Researcher: The target is a polymerase nucleotidyl transferase domain-containing protein from a Candidatus Lokiarchaeota archaeon, possibly just one domain of it, and the binder is a 74-residue minibinder.

Target sequence: MKRRKALTTERKSDVIDYLKEFVEQIKIRLELECVILYGSRARGDYQPHSDIDLMVIGNFDKPFFDRADYIYEKYNWNWGMDVLCYTPEEFEVQFKKGVVSALDSIYEGICIYGESFFKKYRDKLKILKSRGLRKDPPVWILPKSMTLD

Starting binder: MSPDIFPIPVPSDMLTAEQLERIAREAEAEYPGAGFRYHLDEDGYPKIVFSRHHPEFAAATEYLKSLLRAELAK

Predicted starting complex, target first:
């Protein structure tokens, strides 16, 4: 009864456990709102060399392209990482514009930190999908009669 | 992405592919051999990628960021 196929479940659990510890390290200096694992590693369809895609939402006071420095400094490099660092207000703009990484992070992402923020956007996305927003990979299709407000 | 390649993700709505391709060429001219190029991955996530092993990796990274900041300021 307890015998399980360990490969997929243990591997996904190992990445999530690492990221939870990683978040505890970086929140020493970063005021975080939400951290989301997304992309192929969250879906389970990754290639052997696929990066970890990470969405980090927090109270950043640096210019956009300088925010990730501390995150990369603390990251253990054996797994490549792509990180987008937004303020909550910037993420709202990306989501409302239908930017694919913002929609993907909410649609198929795994919340590592900040479940309240994540659930708020999951609820918003469910409403948009009930009105016809859909993903035709790798793009999102917005019906002409709908806006992402 | 290969562990030999360093990606800088770019918000897809802030800079066009044409702007990113030009910035990559400009960065390559300053730091030859880094292999700076625009890359749109299979998920549709845009980035500029280059070699982690360039002898001046830190300086090349800061130069690329300076070009990106300047372009966003326009």
């Amino acid at each position: 009864m307890k015998r399980r196929k360990a490969l997929t479940t243990e591997r996904k659990s190992d990445v999530i456990d690492y990221l939870k510890e990683f978040v505890e390290q970086i929140k020493i200096r970063l005021e975080l709102e939400c951290v989301i694992l997304y992309g192929s590693r969250a879906r389970g369809d990754y290639q052997p060399h696929s990066d970890i895609d990470l969405m980090v939402i927090g109270n950043f006071d640096k210019p956009f392209f300088d925010r990730a420095d501390y995150i990369y400094e603390k990251y253990n490099w054996n797994w490549g990482m792509d990180v987008l660092c937004y303020t909550p207000e910037e993420f709202e703009v990306q989501f409302k514009k239908g930017v694919v990484s913002a929609l993907d992070s909410i649609y198929e992402g795994i919340c590592i930190y900040g479940e309240s923020f994540f659930k708020k956007y999951r609820d918003k996305l469910k409403i948009l999908k009930s009105r016809g927003l859909r993903k035709d990979p790798p793009v999102w299709i917005l019906p002409k009669s709908m806006t992402l407000d | 992405m290969s562990p030999d390649i360093f990606p800088i993700p770019v918000p897809s709505d802030m800079l066009t592919a044409e702007q990113l391709e030009r910035i990559a060429r400009e960065a390559e001219a300053e730091y030859p051999g880094a292999g700076f190029r625009y890359h749109l991955d299979e998920d549709g996530y845009p980035k500029i990628v280059f070699s982690r092993h360039h002898p001046e990796f830190a300086a090349a990274t800061e130069y690329l960021k300076s070009l990106l900041r300047a372009e966003l300021a326009k």

What is the site like?

Modeller: It spans helices, strands and loops of the target, mixing nonpolar side chains such as F64, F65 and L84 with acidic ones such as D53, D66, D69 and D82. Every structure and binding effect we discuss is computed, and however plausible, none is measured.

Researcher: Binder L68, in the second helix, rests against target F65. Suppose L68I were present. Would the design be predicted to bind more poorly?

Modeller: No, about as well as before. Isoleucine still reaches F65, so either nonpolar shape seems to serve. The starting design remains the current lead.

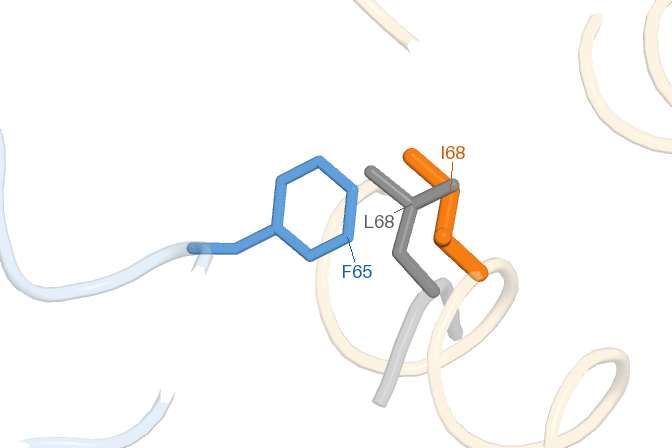
L68I beside target F65, with the old side chain gray, the new one orange and target residues blue. The close-ups each come from a single predicted structure, whose polar contacts are dashed; the description keeps to bonds found in a majority of the models.

Researcher: In a binder loop, P11 lies against target F64, while M14 only grazes target Q94. Is P11L/M14E likely to make the binder stickier?

Modeller: No, it is predicted to be far less sticky. Leucine meets target F64 and Y86, and glutamate pairs with target K97, but binder V10 loses target F65 and binder D13 loses its hydrogen bond to Q94. The loop may be displaced, though either mutation could be responsible.

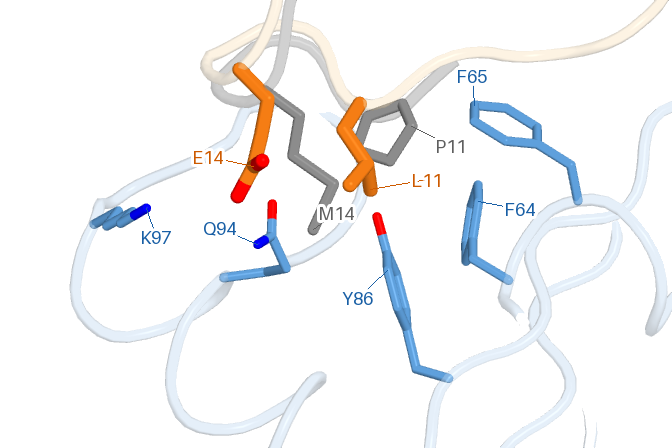
P11L/M14E with target F64, F65, Y86, Q94 and K97.

Researcher: Binder I8, in the first strand, touches target F65. So does binder K65, in the second helix, which also hydrogen-bonds to that residue's backbone and forms a salt bridge with target D69. How would I8V/K65E fare against the current lead?

Modeller: Likely worse. Neither new residue keeps a steady target contact. Valine may be too short, and glutamate brings negative charge toward an acidic patch, but their effects cannot be separated.

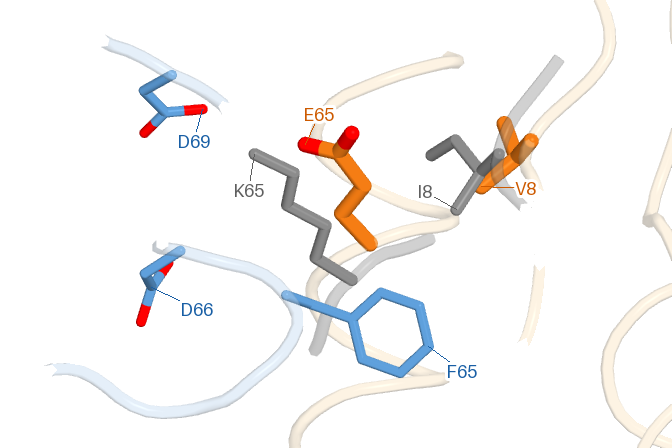
I8V/K65E with target F65, D66 and D69.

Researcher: Binder loop residue D13 hydrogen-bonds to target Q94, touches V99 and forms a salt bridge with K97. Binder E56, in another loop, has no steady target contact. Is predicted binding worse or better with D13N/E56D?

Modeller: Better, and this candidate becomes the current lead. Asparagine keeps Q94 and V99 but gives up K97, while D56 makes no steady contact. Binder P11 now also reaches target L84, and binder M14 settles on target F64. A neutral residue may let the loop seat more closely, although neither mutation is tested alone.

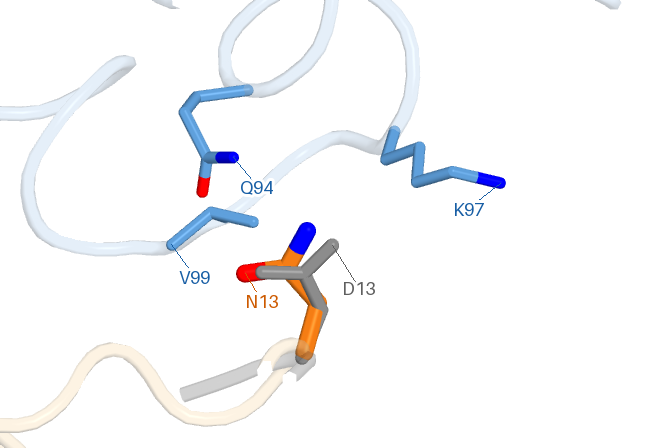
D13N with target Q94, K97 and V99.

Researcher: Binder Y45, in the third strand, nestles among target Y38, D53, V100, S101 and D104, hydrogen-bonding to D104. Would Y45E strengthen the modelled grip?

Modeller: No, the predicted grip is much weaker. Glutamate keeps only S101, touching it and hydrogen-bonding to its backbone. Losing the ring probably leaves a gap, and the nearby aspartates may repel the added charge.

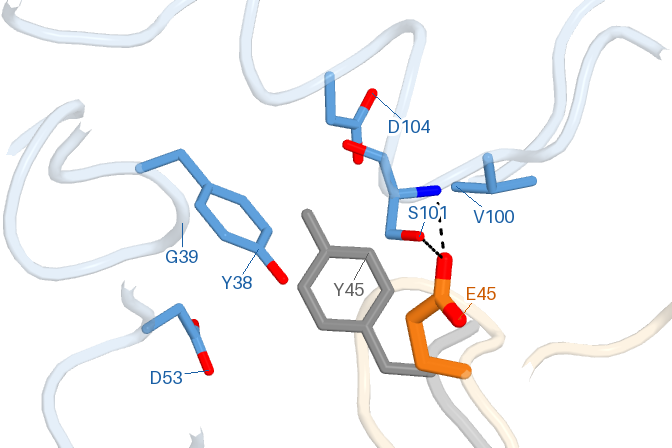
Y45E with target Y38, G39, D53, V100, S101 and D104.

Researcher: Binder M14 now rests on target F64. Suppose M14Y were present. Would the design be a poorer binder?

Modeller: Yes, a poorer one in the prediction. Tyrosine lies against target Q94 instead. Binder P11 trades target L84 for F65 and Y86, and binder F6 loses target Y72. The rigid ring probably cannot fit where flexible methionine does.

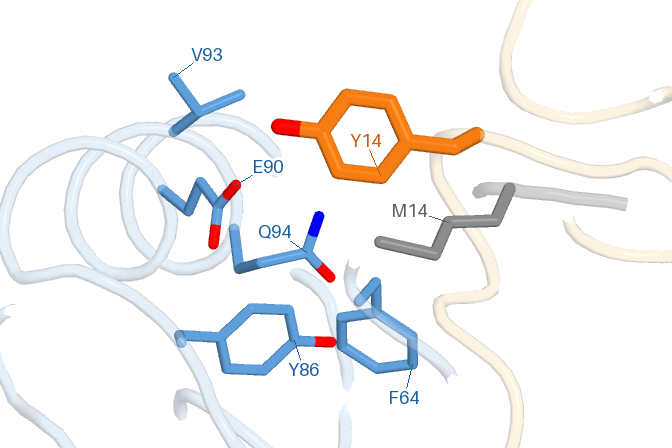
M14Y with target F64, Y86, E90, V93 and Q94.

Researcher: Binder P11 sits against target F64 and L84, with binder M14 also on F64. Is P11R/M14P likely to make the binder stickier?

Modeller: No, likely far less sticky. The prediction finds no reliable placement, so there are no new contacts to interpret. A charge beside nonpolar residues or a relocated proline could each disrupt the loop.

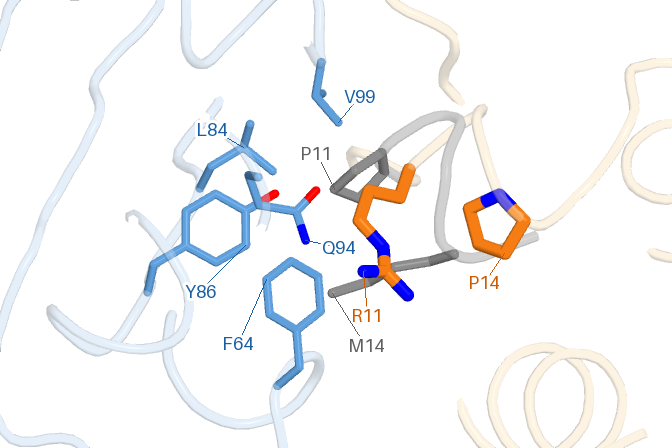
P11R/M14P with target F64, L84, Y86, Q94 and V99.

Researcher: Were the binder to carry just P11I, replacing that proline against target F64 and L84, how would it fare?

Modeller: Likely far worse than the current lead. Isoleucine only brushes target F64, Y86 and Q94, while binder M14 loses F64 and binder F6 loses target Y72. Nonpolar character alone seems insufficient here. Proline's compact ring and constrained backbone probably shape the loop.

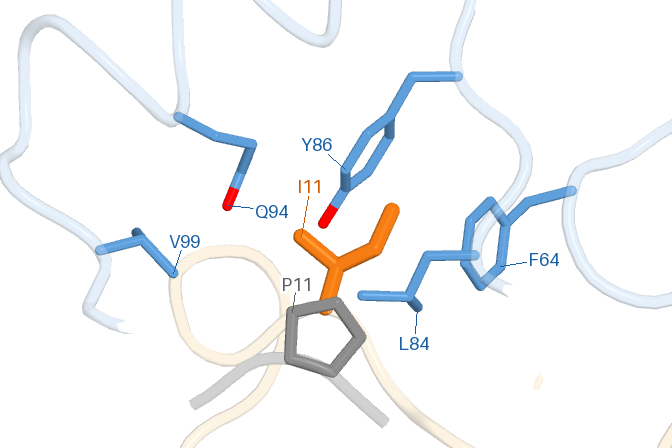
P11I with target F64, L84, Y86, Q94 and V99.

Researcher: Binder P7, in the first strand, touches target D82, and P11 again starts on target F64 and L84. Is predicted binding worse or better with P7R/P11L?

Modeller: Far worse. Arginine keeps D82 and adds a salt bridge to target D51. Leucine touches F64 and Y86 rather than L84, and binder M14 comes off F64. The result fits a need for proline at 11, but P7R may contribute too.

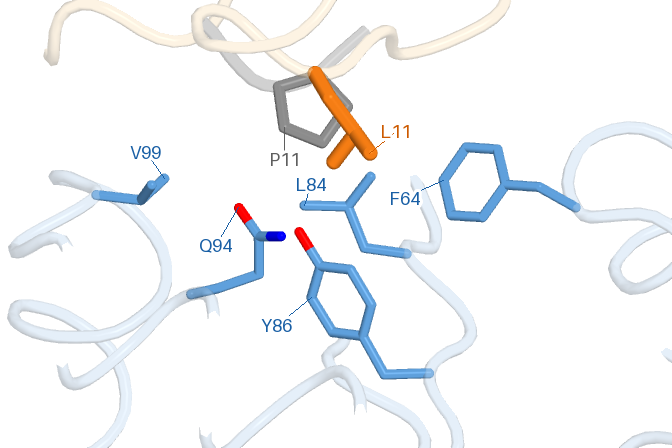
P11L with target F64, L84, Y86, Q94 and V99.

Researcher: Binder E62, in the second helix, sits near the like charges of target D66 and D69. Would E62Y strengthen the grip?

Modeller: No, predicted binding stays roughly where it was, so the current lead stands. Tyrosine removes the charge but finds no steady contact. Any repulsion there apparently costs little.

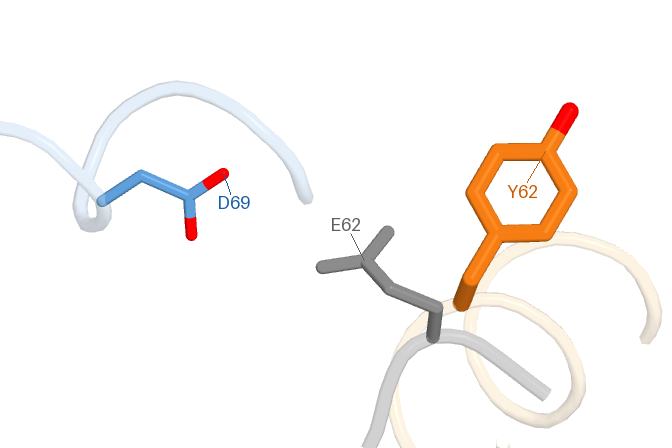
E62Y with target D69.

Researcher: Farther along that helix, binder L72 leans on target F65. Suppose L72V were present. Would the design bind more poorly?

Modeller: No, it is expected to do about as well, and is not adopted. Valine scarcely reaches F65, while binder M14 gains contact with it. That may compensate, or the leucine contact may simply be minor.

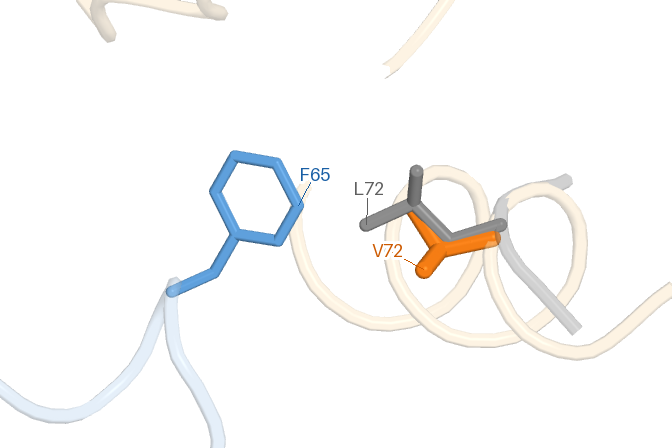
L72V with target F65.

Researcher: Back to binder M14, on target F64. Is M14K likely to make the binder stickier?

Modeller: No, likely much less sticky. Lysine leaves F64 and only grazes target Q94, and binder P11 loses target L84. Lysine is long and flexible like methionine, but its charged tip probably suits this nonpolar surface poorly.

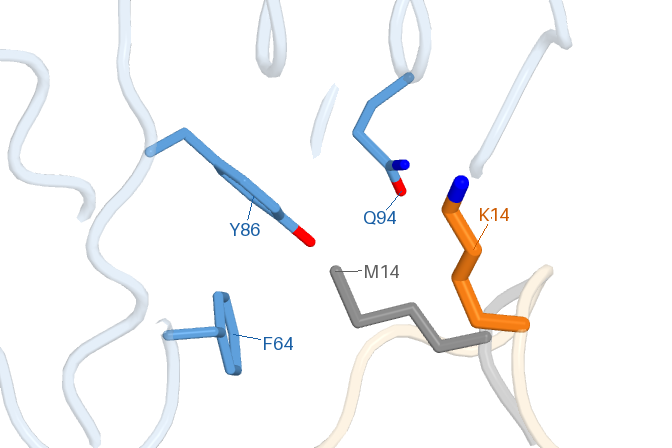
M14K with target F64, Y86 and Q94.

Researcher: Binder E42, in a loop, hardly touches target P138. Were the binder to carry E42F, how would it fare?

Modeller: Likely on par with the current lead, which stays. Phenylalanine makes just as little contact with P138, so this position seems too peripheral for a ring to help.

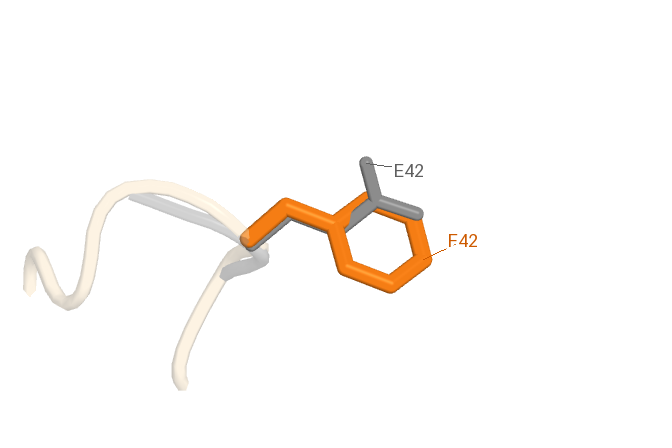
E42F, with no target residue close enough to be drawn.

Researcher: Binder K65 lies against target F65 and pairs with target D69. Is predicted binding worse or better with K65P?

Modeller: Far worse. Proline loses the salt bridge and scarcely meets F65. Binder F6, I8 and P11 also lose target Y72, F65 and L84 respectively, though P11 gains F65 and Y86. Proline lacks a backbone amide hydrogen, so it may distort the helix as well as removing lysine's reach and charge.

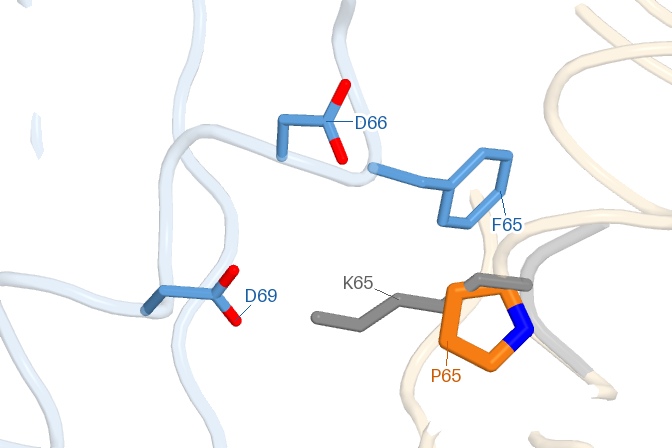
K65P with target F65, D66 and D69.

Researcher: E42M/K65P changes both the binder glutamate skimming target P138 and the lysine on target F65 and D69. Would it strengthen the grip?

Modeller: No, the predicted grip weakens greatly. Methionine only skims P138, proline only skims F65, and the same neighbouring contacts disappear. Since K65P alone does similar damage, it is the probable cause.

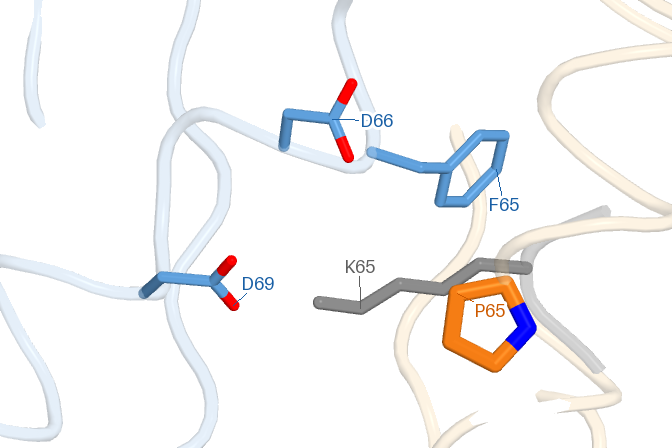
K65P with target F65, D66 and D69.

Researcher: Return to binder Y45, among target Y38, D53, V100, S101 and D104. Suppose Y45M were present. Would the design be a poorer binder?

Modeller: Yes, it is predicted to be far poorer. Methionine only brushes target Y38, L84 and S101, and the hydrogen bond to D104 is gone. With both an acidic and a nonpolar replacement faring badly, this spot probably needs tyrosine's broad ring, its hydroxyl, or both.

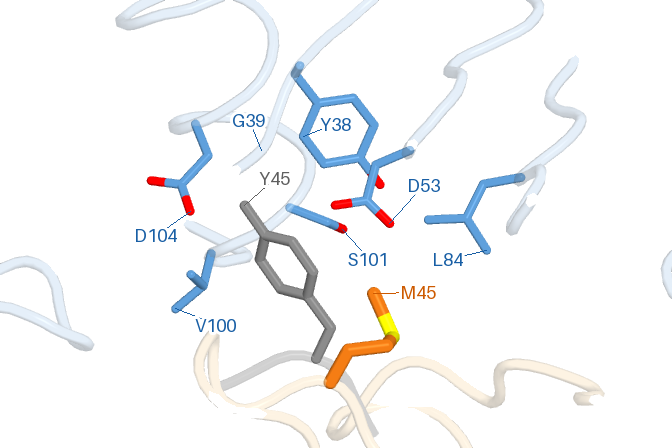
Y45M with target Y38, G39, D53, L84, V100, S101 and D104.

Researcher: Binder R69, in the second helix, forms a salt bridge with target D66. Is R69Y likely to make the binder stickier?

Modeller: Yes, likely stickier, and it becomes the current lead. Tyrosine lies against target P63, F65 and D66, hydrogen-bonding to the backbone of F65 and D66 and to the D66 side chain. This combination of packing and polar bonding probably outweighs an exposed salt bridge.

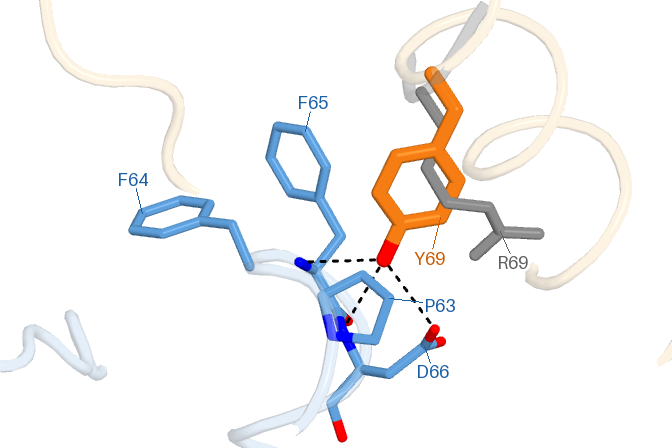
R69Y with target P63, F64, F65 and D66.

Researcher: Binder M14 rests on target F64, and binder L72 on target F65. Were the binder to carry M14A/L72V, how would it fare?

Modeller: Likely far worse than the current lead. Alanine has no steady contact, valine hardly reaches F65, and binder P11 loses target L84. L72V alone makes little difference on the previous lead, which points to the missing methionine, though the two truncations may compound each other.

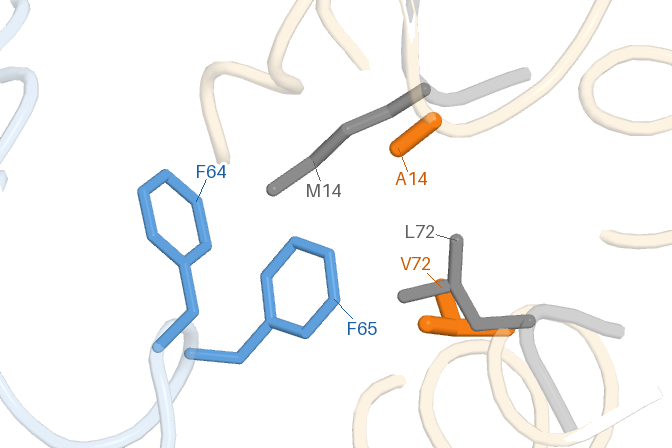
M14A/L72V with target F64 and F65.

Researcher: Which design is best overall, and what does this target want from a binder?

Modeller: The best carries D13N/E56D/R69Y. It is predicted to bind far better than the starting design, with a confidently modelled interface.

Final binder: MSPDIFPIPVPSNMLTAEQLERIAREAEAEYPGAGFRYHLDEDGYPKIVFSRHHPDFAAATEYLKSLLYAELAK

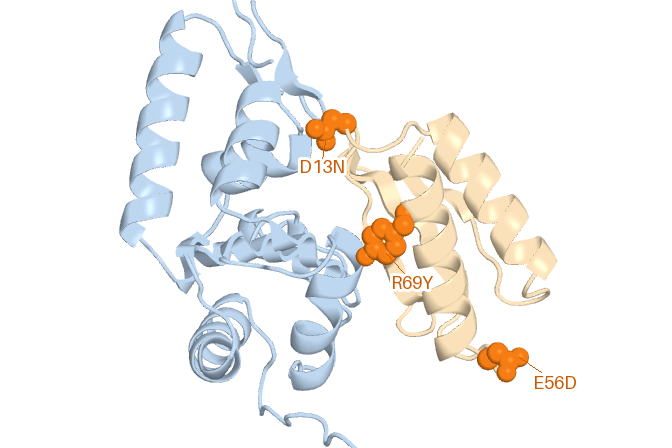
The final complex, with the target pale blue, the binder pale orange and side chains that differ from the start as orange spheres.

Modeller: The predictions favor nonpolar cover for target F64, F65 and L84. Binder P11 and M14 supply it at F64, with P11 also on L84, while binder I8, V10, L68 and L72 gather around F65. They also favor tyrosine at binder 45, reaching target D104, and at binder 69, by target P63, F65 and D66, where it can both pack and hydrogen-bond. Lysine suits binder 65, lying along F65 with its charge toward target D66 and D69. Asparagine at binder 13, bonded to target Q94, is favored in company with E56D.

The changes tried at binder 42, 62 and 68, and L72V alone, make little predicted difference. The predictions argue against replacing P11 or Y45, putting a charged, aromatic or tiny residue at 14, or placing proline, and possibly an acid, at 65. A new salt bridge is no guarantee of predicted improvement when the surrounding nonpolar fit is disturbed.